# Nanobody edits at a strand and loop of a viral glutaredoxin domain

The target, a glutaredoxin domain-containing protein from Tinduovirus TIN3, presented a site where a β-strand, nonpolar side chains and a charged loop lay close together. A nanobody had to cover the nonpolar surface while replacing the hydrogen bonds that nearby polar groups would otherwise make with water. All structures and outcomes below were computed, and binding was never measured.

Target sequence: MKITVFTLPDCAPCSQVKADLNTLGLEFEEVPARENRERWESVVARFPSDRKTGLPCTLIEDGDRTNFIVGWYTGYKDAVKRMTNGE

Starting nanobody: QVQLVESGGGSVQAGGSLRLSCAASGQTRSIYAMGWFRQAPGKEREGVAALDLKGGATYYADSVKGRFTVSLDNAKNTVYLQMNSLKPEDTALYYCAAWTDPGNGGKVVIVTVYWGQGTQVTVSA

Predicted starting complex, target first:
């Protein structure tokens, strides 16, 4: 299982994402999107044209399943917990 | 929740053709798109072709346009990739993908992509 968080500078939702992942004890790679344009564009290309993309973006790669979470919200921690527990 | 079964990979000489198939089963009602990715040794997985199940719109990587065609059998929840005029550069492990929307309305977007196990395509010069 691999977790990646694409971020922006001076980004309050990005801080909340990282805090929640740390609270869950999950390791992740932080990828500043502006300095890693090729990787970020590769993620954006995976979204259907009728879905919003944006930052922060959490990518959870787990065998035969990949979850994309755009943004942060109050239920973020619970959603990640479900995804990482194979639910 | 969604299982993908791929078939049709193999070895061909340059200029040849192959047709890949991917059948989806399980909770397929949440699938809104299906498509194909590939991964060559030492490279990241890249998108090849995709099809929107609702409107039938198709998407292709520039490197395969005019040579590859993605299509769907709605009755079987099966997506195909017809690969013509194959080149050695097309050699890769090809993965079927299914994009699902778990139905979360409101402010947060969650997309879950299911992957097949991959089928090898090898094109000899």
């Amino acid at each position: 299982m691999k977790i990646t968080v694409f971020t922006l500078p001076d980004c309050a939702p990005c801080s909340q994402v990282k805090a929640d992942l740390n609270t869950l004890g999950l390791e992740f790679e932080e990828v500043p999107a502006r300095e890693n344009r090729e990787r970020w564009e590769s993620v954006v290309a995976r979204f259907p044209s009728d879905r919003k993309t944006g930052l922060p973006c959490t990518l959870i790669e787990d065998g035969d399943r990949t979850n994309f979470i755009v943004g942060w919200y109050t239920g973020y921690k619970d959603a990640v917990k479900r995804m990482t527990n194979g639910e | 929740q969604v299982q993908l079964v791929e078939s049709g990979g193999g070895s061909v000489q340059a200029g040849g053709s192959l047709r890949l198939s991917c059948a989806a089963s399980g909770q397929t009602r949440s699938i809104y798109a299906m498509g194909w990715f590939r991964q060559a040794p030492g490279k990241e997985r890249e998108g090849v072709a995709a099809l929107d199940l609702k409107g039938g719109a198709t998407y292709y990587a520039d490197s395969v346009k005019g040579r590859f065609t993605v299509s769907l059998d709605n009755a079987k929840n099966t997506v195909y990739l017809q690969m013509n005029s194959l080149k050695p550069e097309d050699t890769a492990l090809y993965y079927c993908a299914a994009w699902t929307d778990p139905g979360n309305g409101g402010k947060v977007v969650i997309v879950t992509v299911y992957w097949g196990q991959g089928t090898q395509v090898t094109v000899s010069a």

Residues are numbered sequentially along each chain, without an antibody numbering scheme.

In the starting model, the binder's CDR3 paired with the target like an extra β-strand. Binder Val109, Val111, Val113 and framework Trp115 made backbone hydrogen bonds with target Val70, Phe68, Thr66 and Asp64, respectively. Binder Asp101 formed a salt bridge with Arg51 in the target's loop. Each variant was built on the running best, initially this design, and compared with it.

## Y32R+T112V

Predicted affinity fell with Y32R+T112V, and the edits were discarded. Binder Tyr32, in CDR1, had rested against target Pro48, while Thr112, in CDR3, had touched target Arg65 and hydrogen-bonded to Asn67. Valine resembles threonine in shape but lacks its hydroxyl, and arginine replaced a ring with a flexible charge. The variant could not be placed reliably, and either edit could have been responsible.

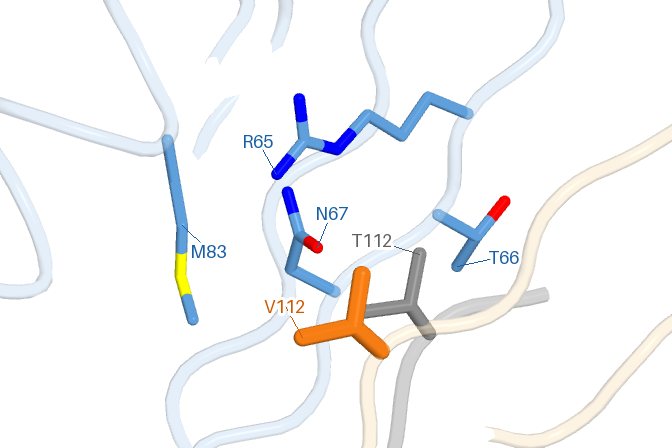
T112V near target Arg65, Thr66, Asn67 and Met83, with the old side chain gray, the new one orange and target residues blue. Only one of the repeated predictions is pictured each time, with dashes for its possible hydrogen bonds; the text goes by what most predictions agree on, which may be fewer bonds.

## V109I

V109I was predicted to be tolerated, without a gain, and was not kept. The larger CDR3 side chain retained the backbone bond to target Val70 but lost valine's side-chain contact with it. Binder Tyr59, in CDR2, also lost its hydrogen bond to target Ser49. Neither contact appeared essential.

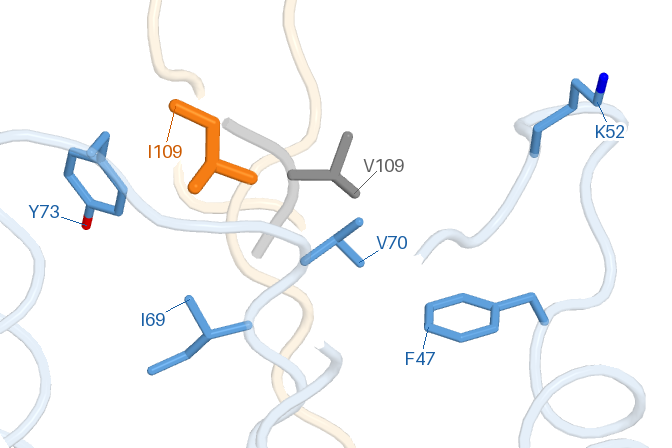
V109I among target Phe47, Lys52, Ile69, Val70 and Tyr73.

## T112Q

T112Q was expected to reduce affinity and was dropped. Binder Thr112 had met target Arg65 and Asn67, whereas glutamine left the binding mode uncertain. Glutamine can also hydrogen-bond, so polarity alone seemed insufficient. Threonine's short reach and strand-favoring β-branch may both have mattered.

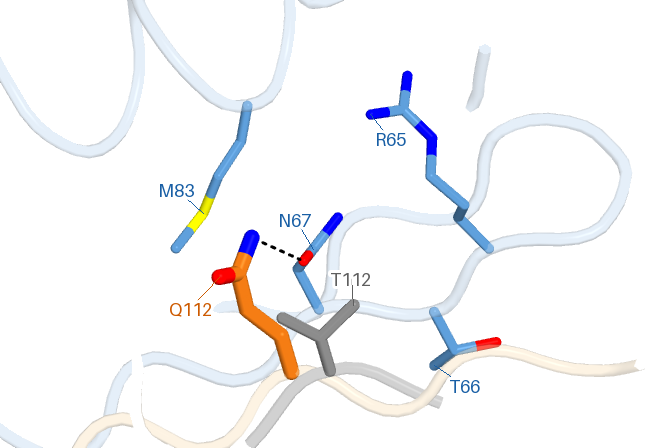
T112Q beside target Arg65, Thr66, Asn67 and Met83.

## V109G+V113L

Computed binding held steady with V109G+V113L, leaving the starting design as the running best. Binder Gly109 gave up side-chain contact with target Val70 but kept the backbone bond, which needs no side chain. Leu113, like the valine before it, bonded to the backbone of target Thr66 and lay against Phe68. The edits may have been individually neutral or may have offset each other.

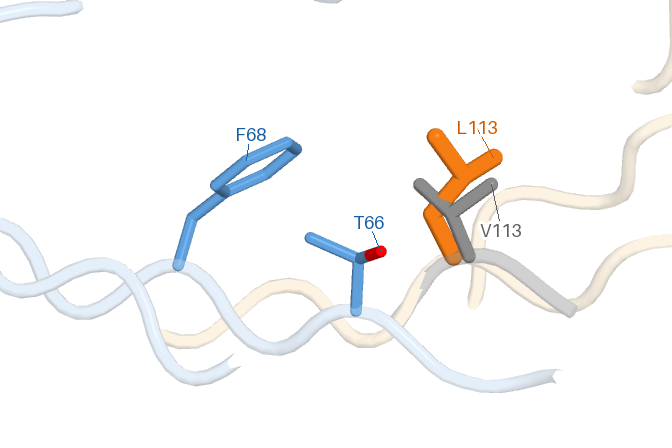
V113L beside target Thr66 and Phe68.

## V109I+V111L

Predicted affinity rose with V109I+V111L, which became the running best. Binder Leu111 kept valine's contacts with target Phe47 and Phe68, and Ile109 now reached Arg51 as well as Val70. Both backbone bonds survived. Because V109I alone had been neutral, the gain pointed to Leu111, by itself or in cooperation with Ile109. Its extra carbon may have filled the space beside the two rings better.

The surroundings shifted too. The backbones of binder Gly106 and Val108 gained hydrogen bonds to target Arg51, and binder Tyr32 gained one to the backbone of target Pro48. Binder Phe37, Tyr59 and Val113 lost their contacts with target Arg46, Ser49 and Phe68, respectively.

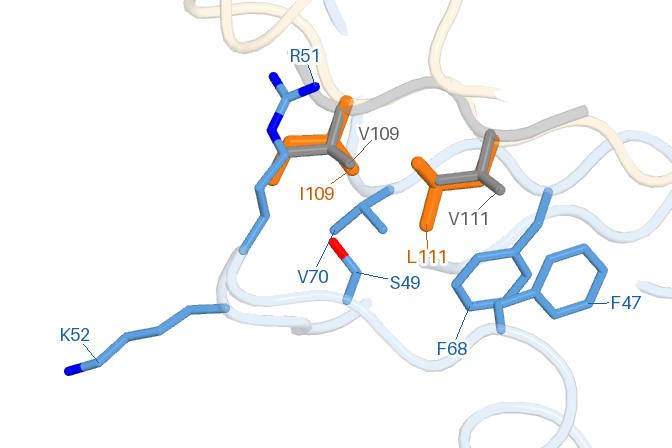
V109I+V111L among target Phe47, Ser49, Arg51, Lys52, Phe68 and Val70.

## V113L

On this new background, V113L was predicted to be advantageous and was carried forward. Binder Val113 now lay against target Phe47, and leucine kept both that contact and the backbone bond to Thr66. No new partner explained the gain, though a larger nonpolar group may have covered the ring more fully. The same edit had brought no net benefit alongside Gly109 and Val111, suggesting that its value depended on its neighbors.

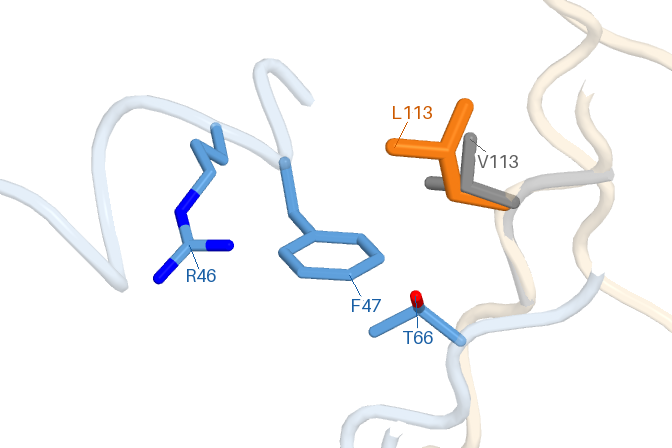
V113L near target Arg46, Phe47 and Thr66.

## L113K

Computed binding went down sharply with L113K, so leucine stayed. Binder Lys113 preserved the backbone bond to target Thr66 but lost contact with Phe47, and binder Gly106 no longer bonded to target Arg51. Strand pairing apparently could not compensate for trading a nonpolar contact for a charge that prefers water.

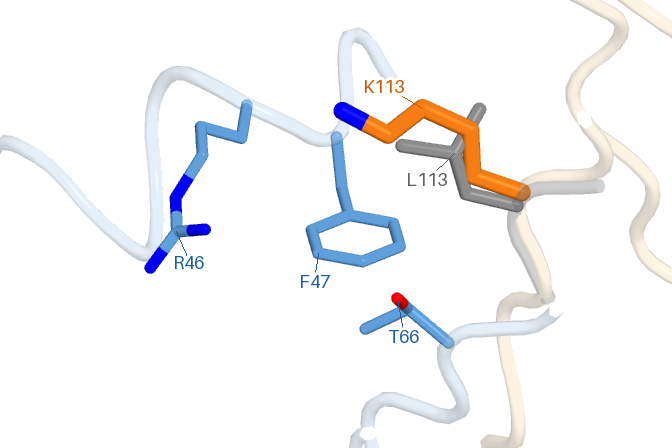
L113K near target Arg46, Phe47 and Thr66.

## I109D+L113E

I109D+L113E was predicted to be severely damaging and was rejected. Binder Ile109 had leaned on target Arg51 and Val70, and Leu113 on Phe47. With carboxylates at both positions, no dependable arrangement emerged. Removing water from these charges was probably costly despite the nearby arginine, but the two effects could not be separated.

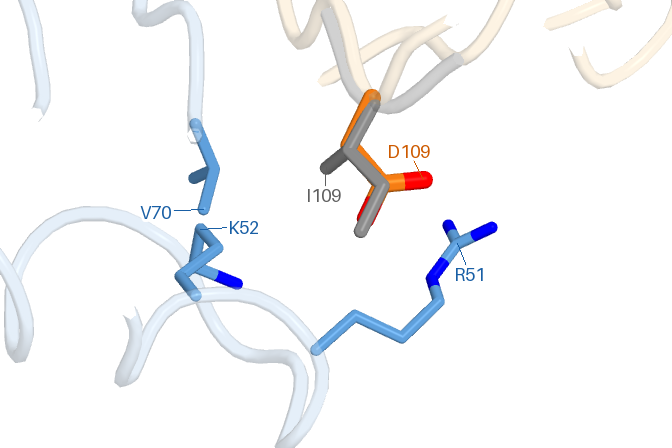
I109D near target Arg51, Lys52 and Val70.

## G105R+L111T

Predicted affinity fell steeply with G105R+L111T, and neither edit was retained. In the binder's CDR3, Gly105 had only grazed target Arg51, whereas Arg105 reached Tyr73. The smaller, more polar Thr111 kept Phe47 and the backbone bond but lost side-chain contact with Phe68.

Elsewhere, binder Tyr32 lost its bond to target Pro48, binder Trp99 left target Phe47, and binder Asp52 approached the like charge of target Asp50. Poorer filling at position 111 was a plausible cause, although replacing a flexible glycine could also have disturbed the loop.

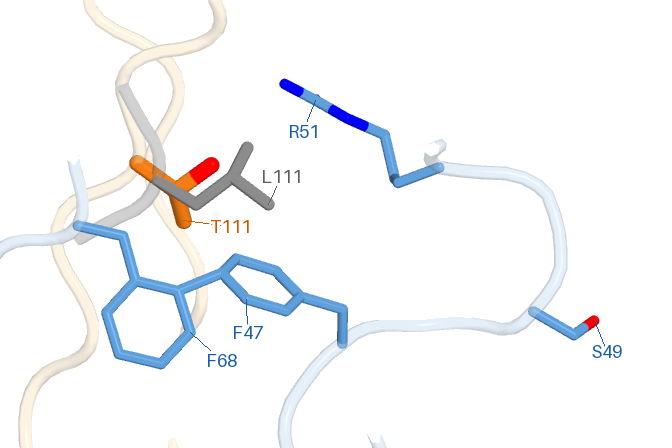
L111T among target Phe47, Ser49, Arg51 and Phe68.

## L113I

L113I was expected to enhance affinity and became the running best. Like leucine, binder Ile113 touched target Phe47 and bonded to the backbone of Thr66. Binder Trp115 regained contact with target Arg65 and a hydrogen bond to Thr66, while binder Trp99 and Thr112 lost contact with target Pro48 and Arg65, respectively. Isoleucine combines leucine's size with valine's β-branch, which may have suited a strand lying against an aromatic ring.

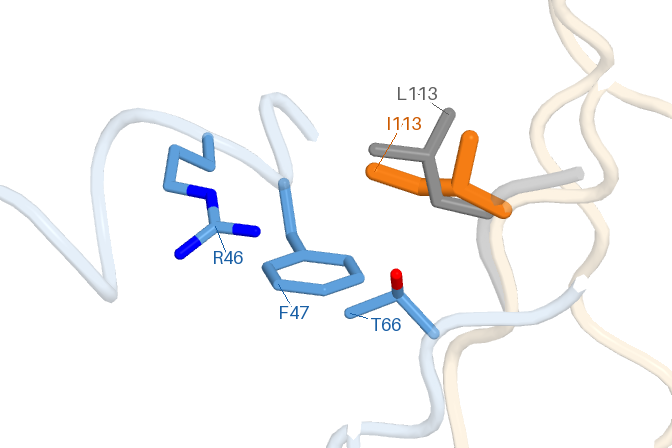
L113I near target Arg46, Phe47 and Thr66.

## N104T+L111E

With N104T+L111E, computed binding went down a long way, and the pair was set aside. Binder position 104, in CDR3, made no persistent target contact with either side chain. Glu111 kept its backbone bond and contact with target Phe47 and formed a salt bridge with Arg51, but its side chain no longer lay against Phe68. Binder Tyr32 and Gly106 lost their bonds to target Pro48 and Arg51.

The salt bridge probably failed to repay the cost of placing a charge beside aromatic rings, though an indirect effect of N104T remained possible.

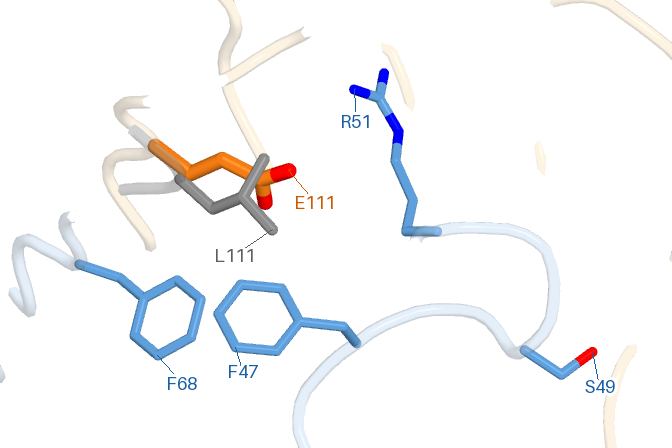
L111E among target Phe47, Ser49, Arg51 and Phe68.

## T112H

T112H was predicted to be highly damaging and was not adopted. Binder Thr112 had nestled against target Asn67 and hydrogen-bonded to it, while the histidine variant had no trustworthy placement. As with glutamine, a larger polar group seemed unable to reproduce threonine's close fit.

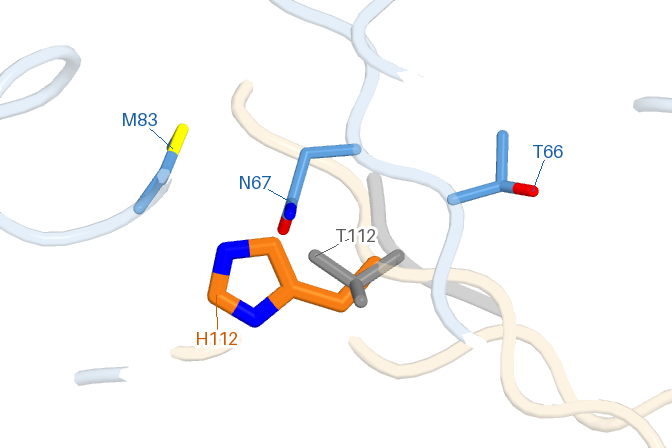
T112H beside target Thr66, Asn67 and Met83.

## Y32F+G105Q

Y32F+G105Q was expected to reduce affinity greatly, so the running best stood. Binder Tyr32 had bonded to the backbone of target Pro48 and touched Ser49, whereas phenylalanine, lacking the hydroxyl, simply rested on Pro48. Position 105 had no lasting target contact before or after, yet binder Gly106 and Val108 both lost their bonds to target Arg51.

New contacts, including binder Ile113 with target Phe68, did not compensate. The missing hydroxyl, an altered CDR3 conformation, or both could have explained the result.

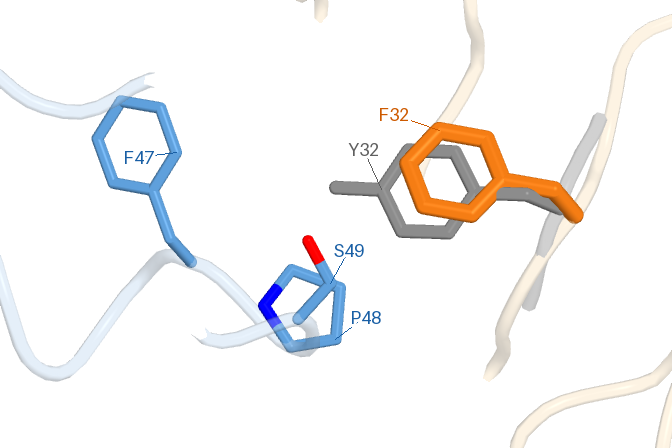
Y32F beside target Phe47, Pro48 and Ser49.

## I110W

Predicted affinity dropped markedly with I110W, and isoleucine was retained. Binder Ile110, on the opposite face of the CDR3 strand from Leu111, had fitted against target Ile69 and Met83. Tryptophan yielded no reliable complex. It is also hydrophobic, so its bulky, rigid ring was the likely difficulty.

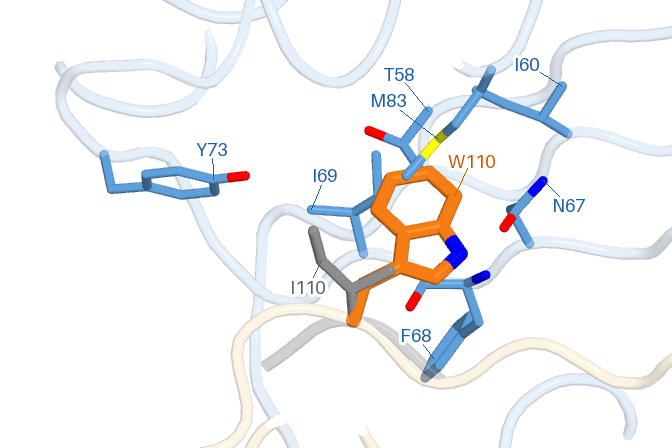
I110W laid onto the earlier design's pose, among target Thr58, Ile60, Asn67, Phe68, Ile69, Tyr73 and Met83.

## Y114F

Y114F left computed binding essentially unchanged and was not carried forward. At the end of the binder's CDR3, either ring lay against target Arg65, suggesting that the hydroxyl contributed little.

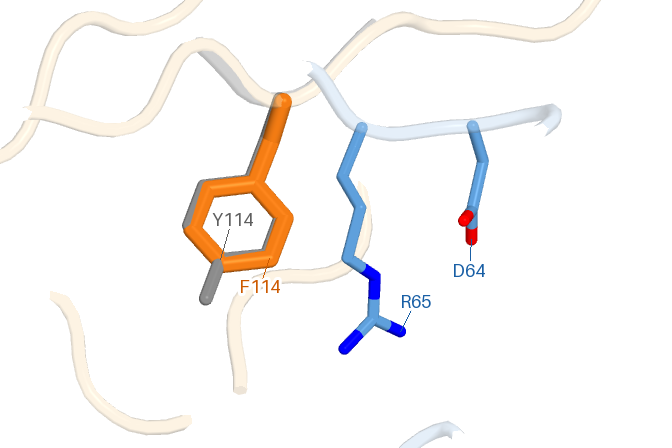
Y114F beside target Asp64 and Arg65.

## I109L

Computed binding went down substantially with I109L, which was discarded. Binder Leu109 kept isoleucine's contacts with target Arg51 and Val70, including the backbone bond, so its own partners did not explain the loss. However, binder Tyr32, Trp99 and Leu111 lost contact with target Ser49, Phe47 and Phe68, respectively. Moving the branch may have displaced these neighbors. Glycine had been tolerated in an earlier paired variant, so β-branching did not appear to be a universal requirement here.

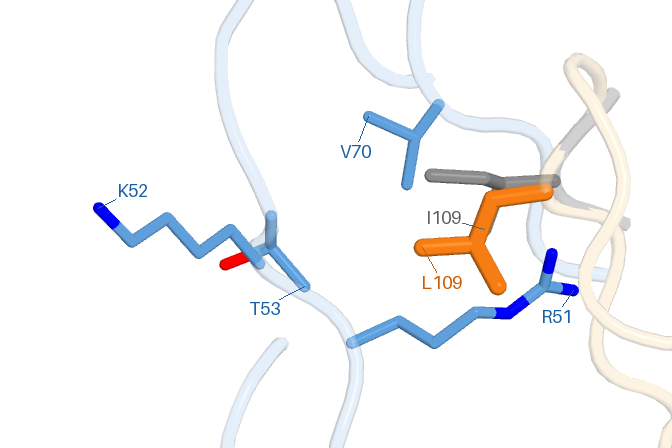
I109L among target Arg51, Lys52, Thr53 and Val70.

## I110S

I110S was predicted to be very damaging and was rejected. Binder Ile110 had covered target Ile69 and Met83, and with serine the model found no convincing way to seat the nanobody. A small polar group probably left that patch unfilled. Together with the tryptophan result, this suggested a need for a medium-sized nonpolar side chain.

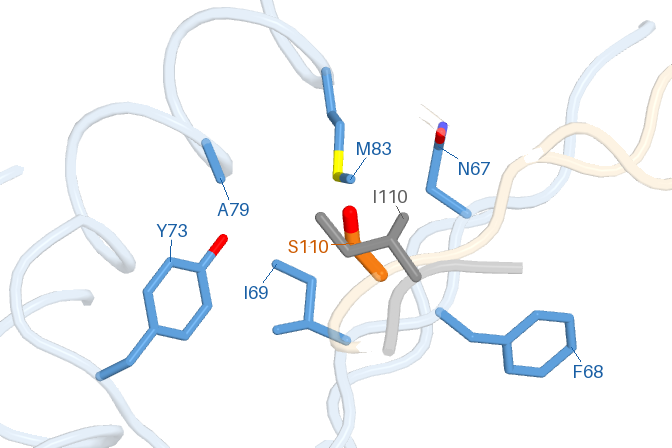
I110S among target Asn67, Phe68, Ile69, Tyr73, Ala79 and Met83.

## The resulting design

The overall best carried V109I+V111L+V113I. Its predicted affinity was far above that of the starting design, and its interface was modelled with confidence.

Final nanobody: QVQLVESGGGSVQAGGSLRLSCAASGQTRSIYAMGWFRQAPGKEREGVAALDLKGGATYYADSVKGRFTVSLDNAKNTVYLQMNSLKPEDTALYYCAAWTDPGNGGKVIILTIYWGQGTQVTVSA

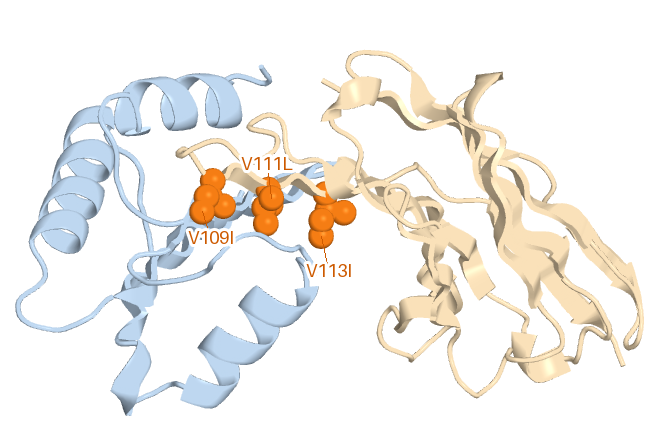
The whole final complex, with the target pale blue, the binder pale orange and side chains that differ from the start shown as orange spheres.

## What the predictions favored

The predictions favored a CDR3 that paired with the target's strand and carried closely fitted aliphatic side chains. These were Ile109 against target Arg51 and Val70, Ile110 against Ile69 and Met83, Leu111 against Phe47 and Phe68, and Ile113 against Phe47. Binder position 112 did best as threonine, hydrogen-bonded to target Asn67, while position 114 accepted tyrosine or phenylalanine beside target Arg65.

Around this core, the best model held target Arg51 through binder Asp101 and the backbones of Gly106 and Val108. Binder Trp99 and Trp115 added contacts but were never varied. Binder Tyr32 and Gly105 seemed prudent to keep, although neither was tested alone.

The predictions argued against charged or polar replacements at the binder's aliphatic positions, even when a salt bridge formed. They also disfavored much larger or smaller residues at 110, larger polar residues at 112, and leucine in place of isoleucine at 109.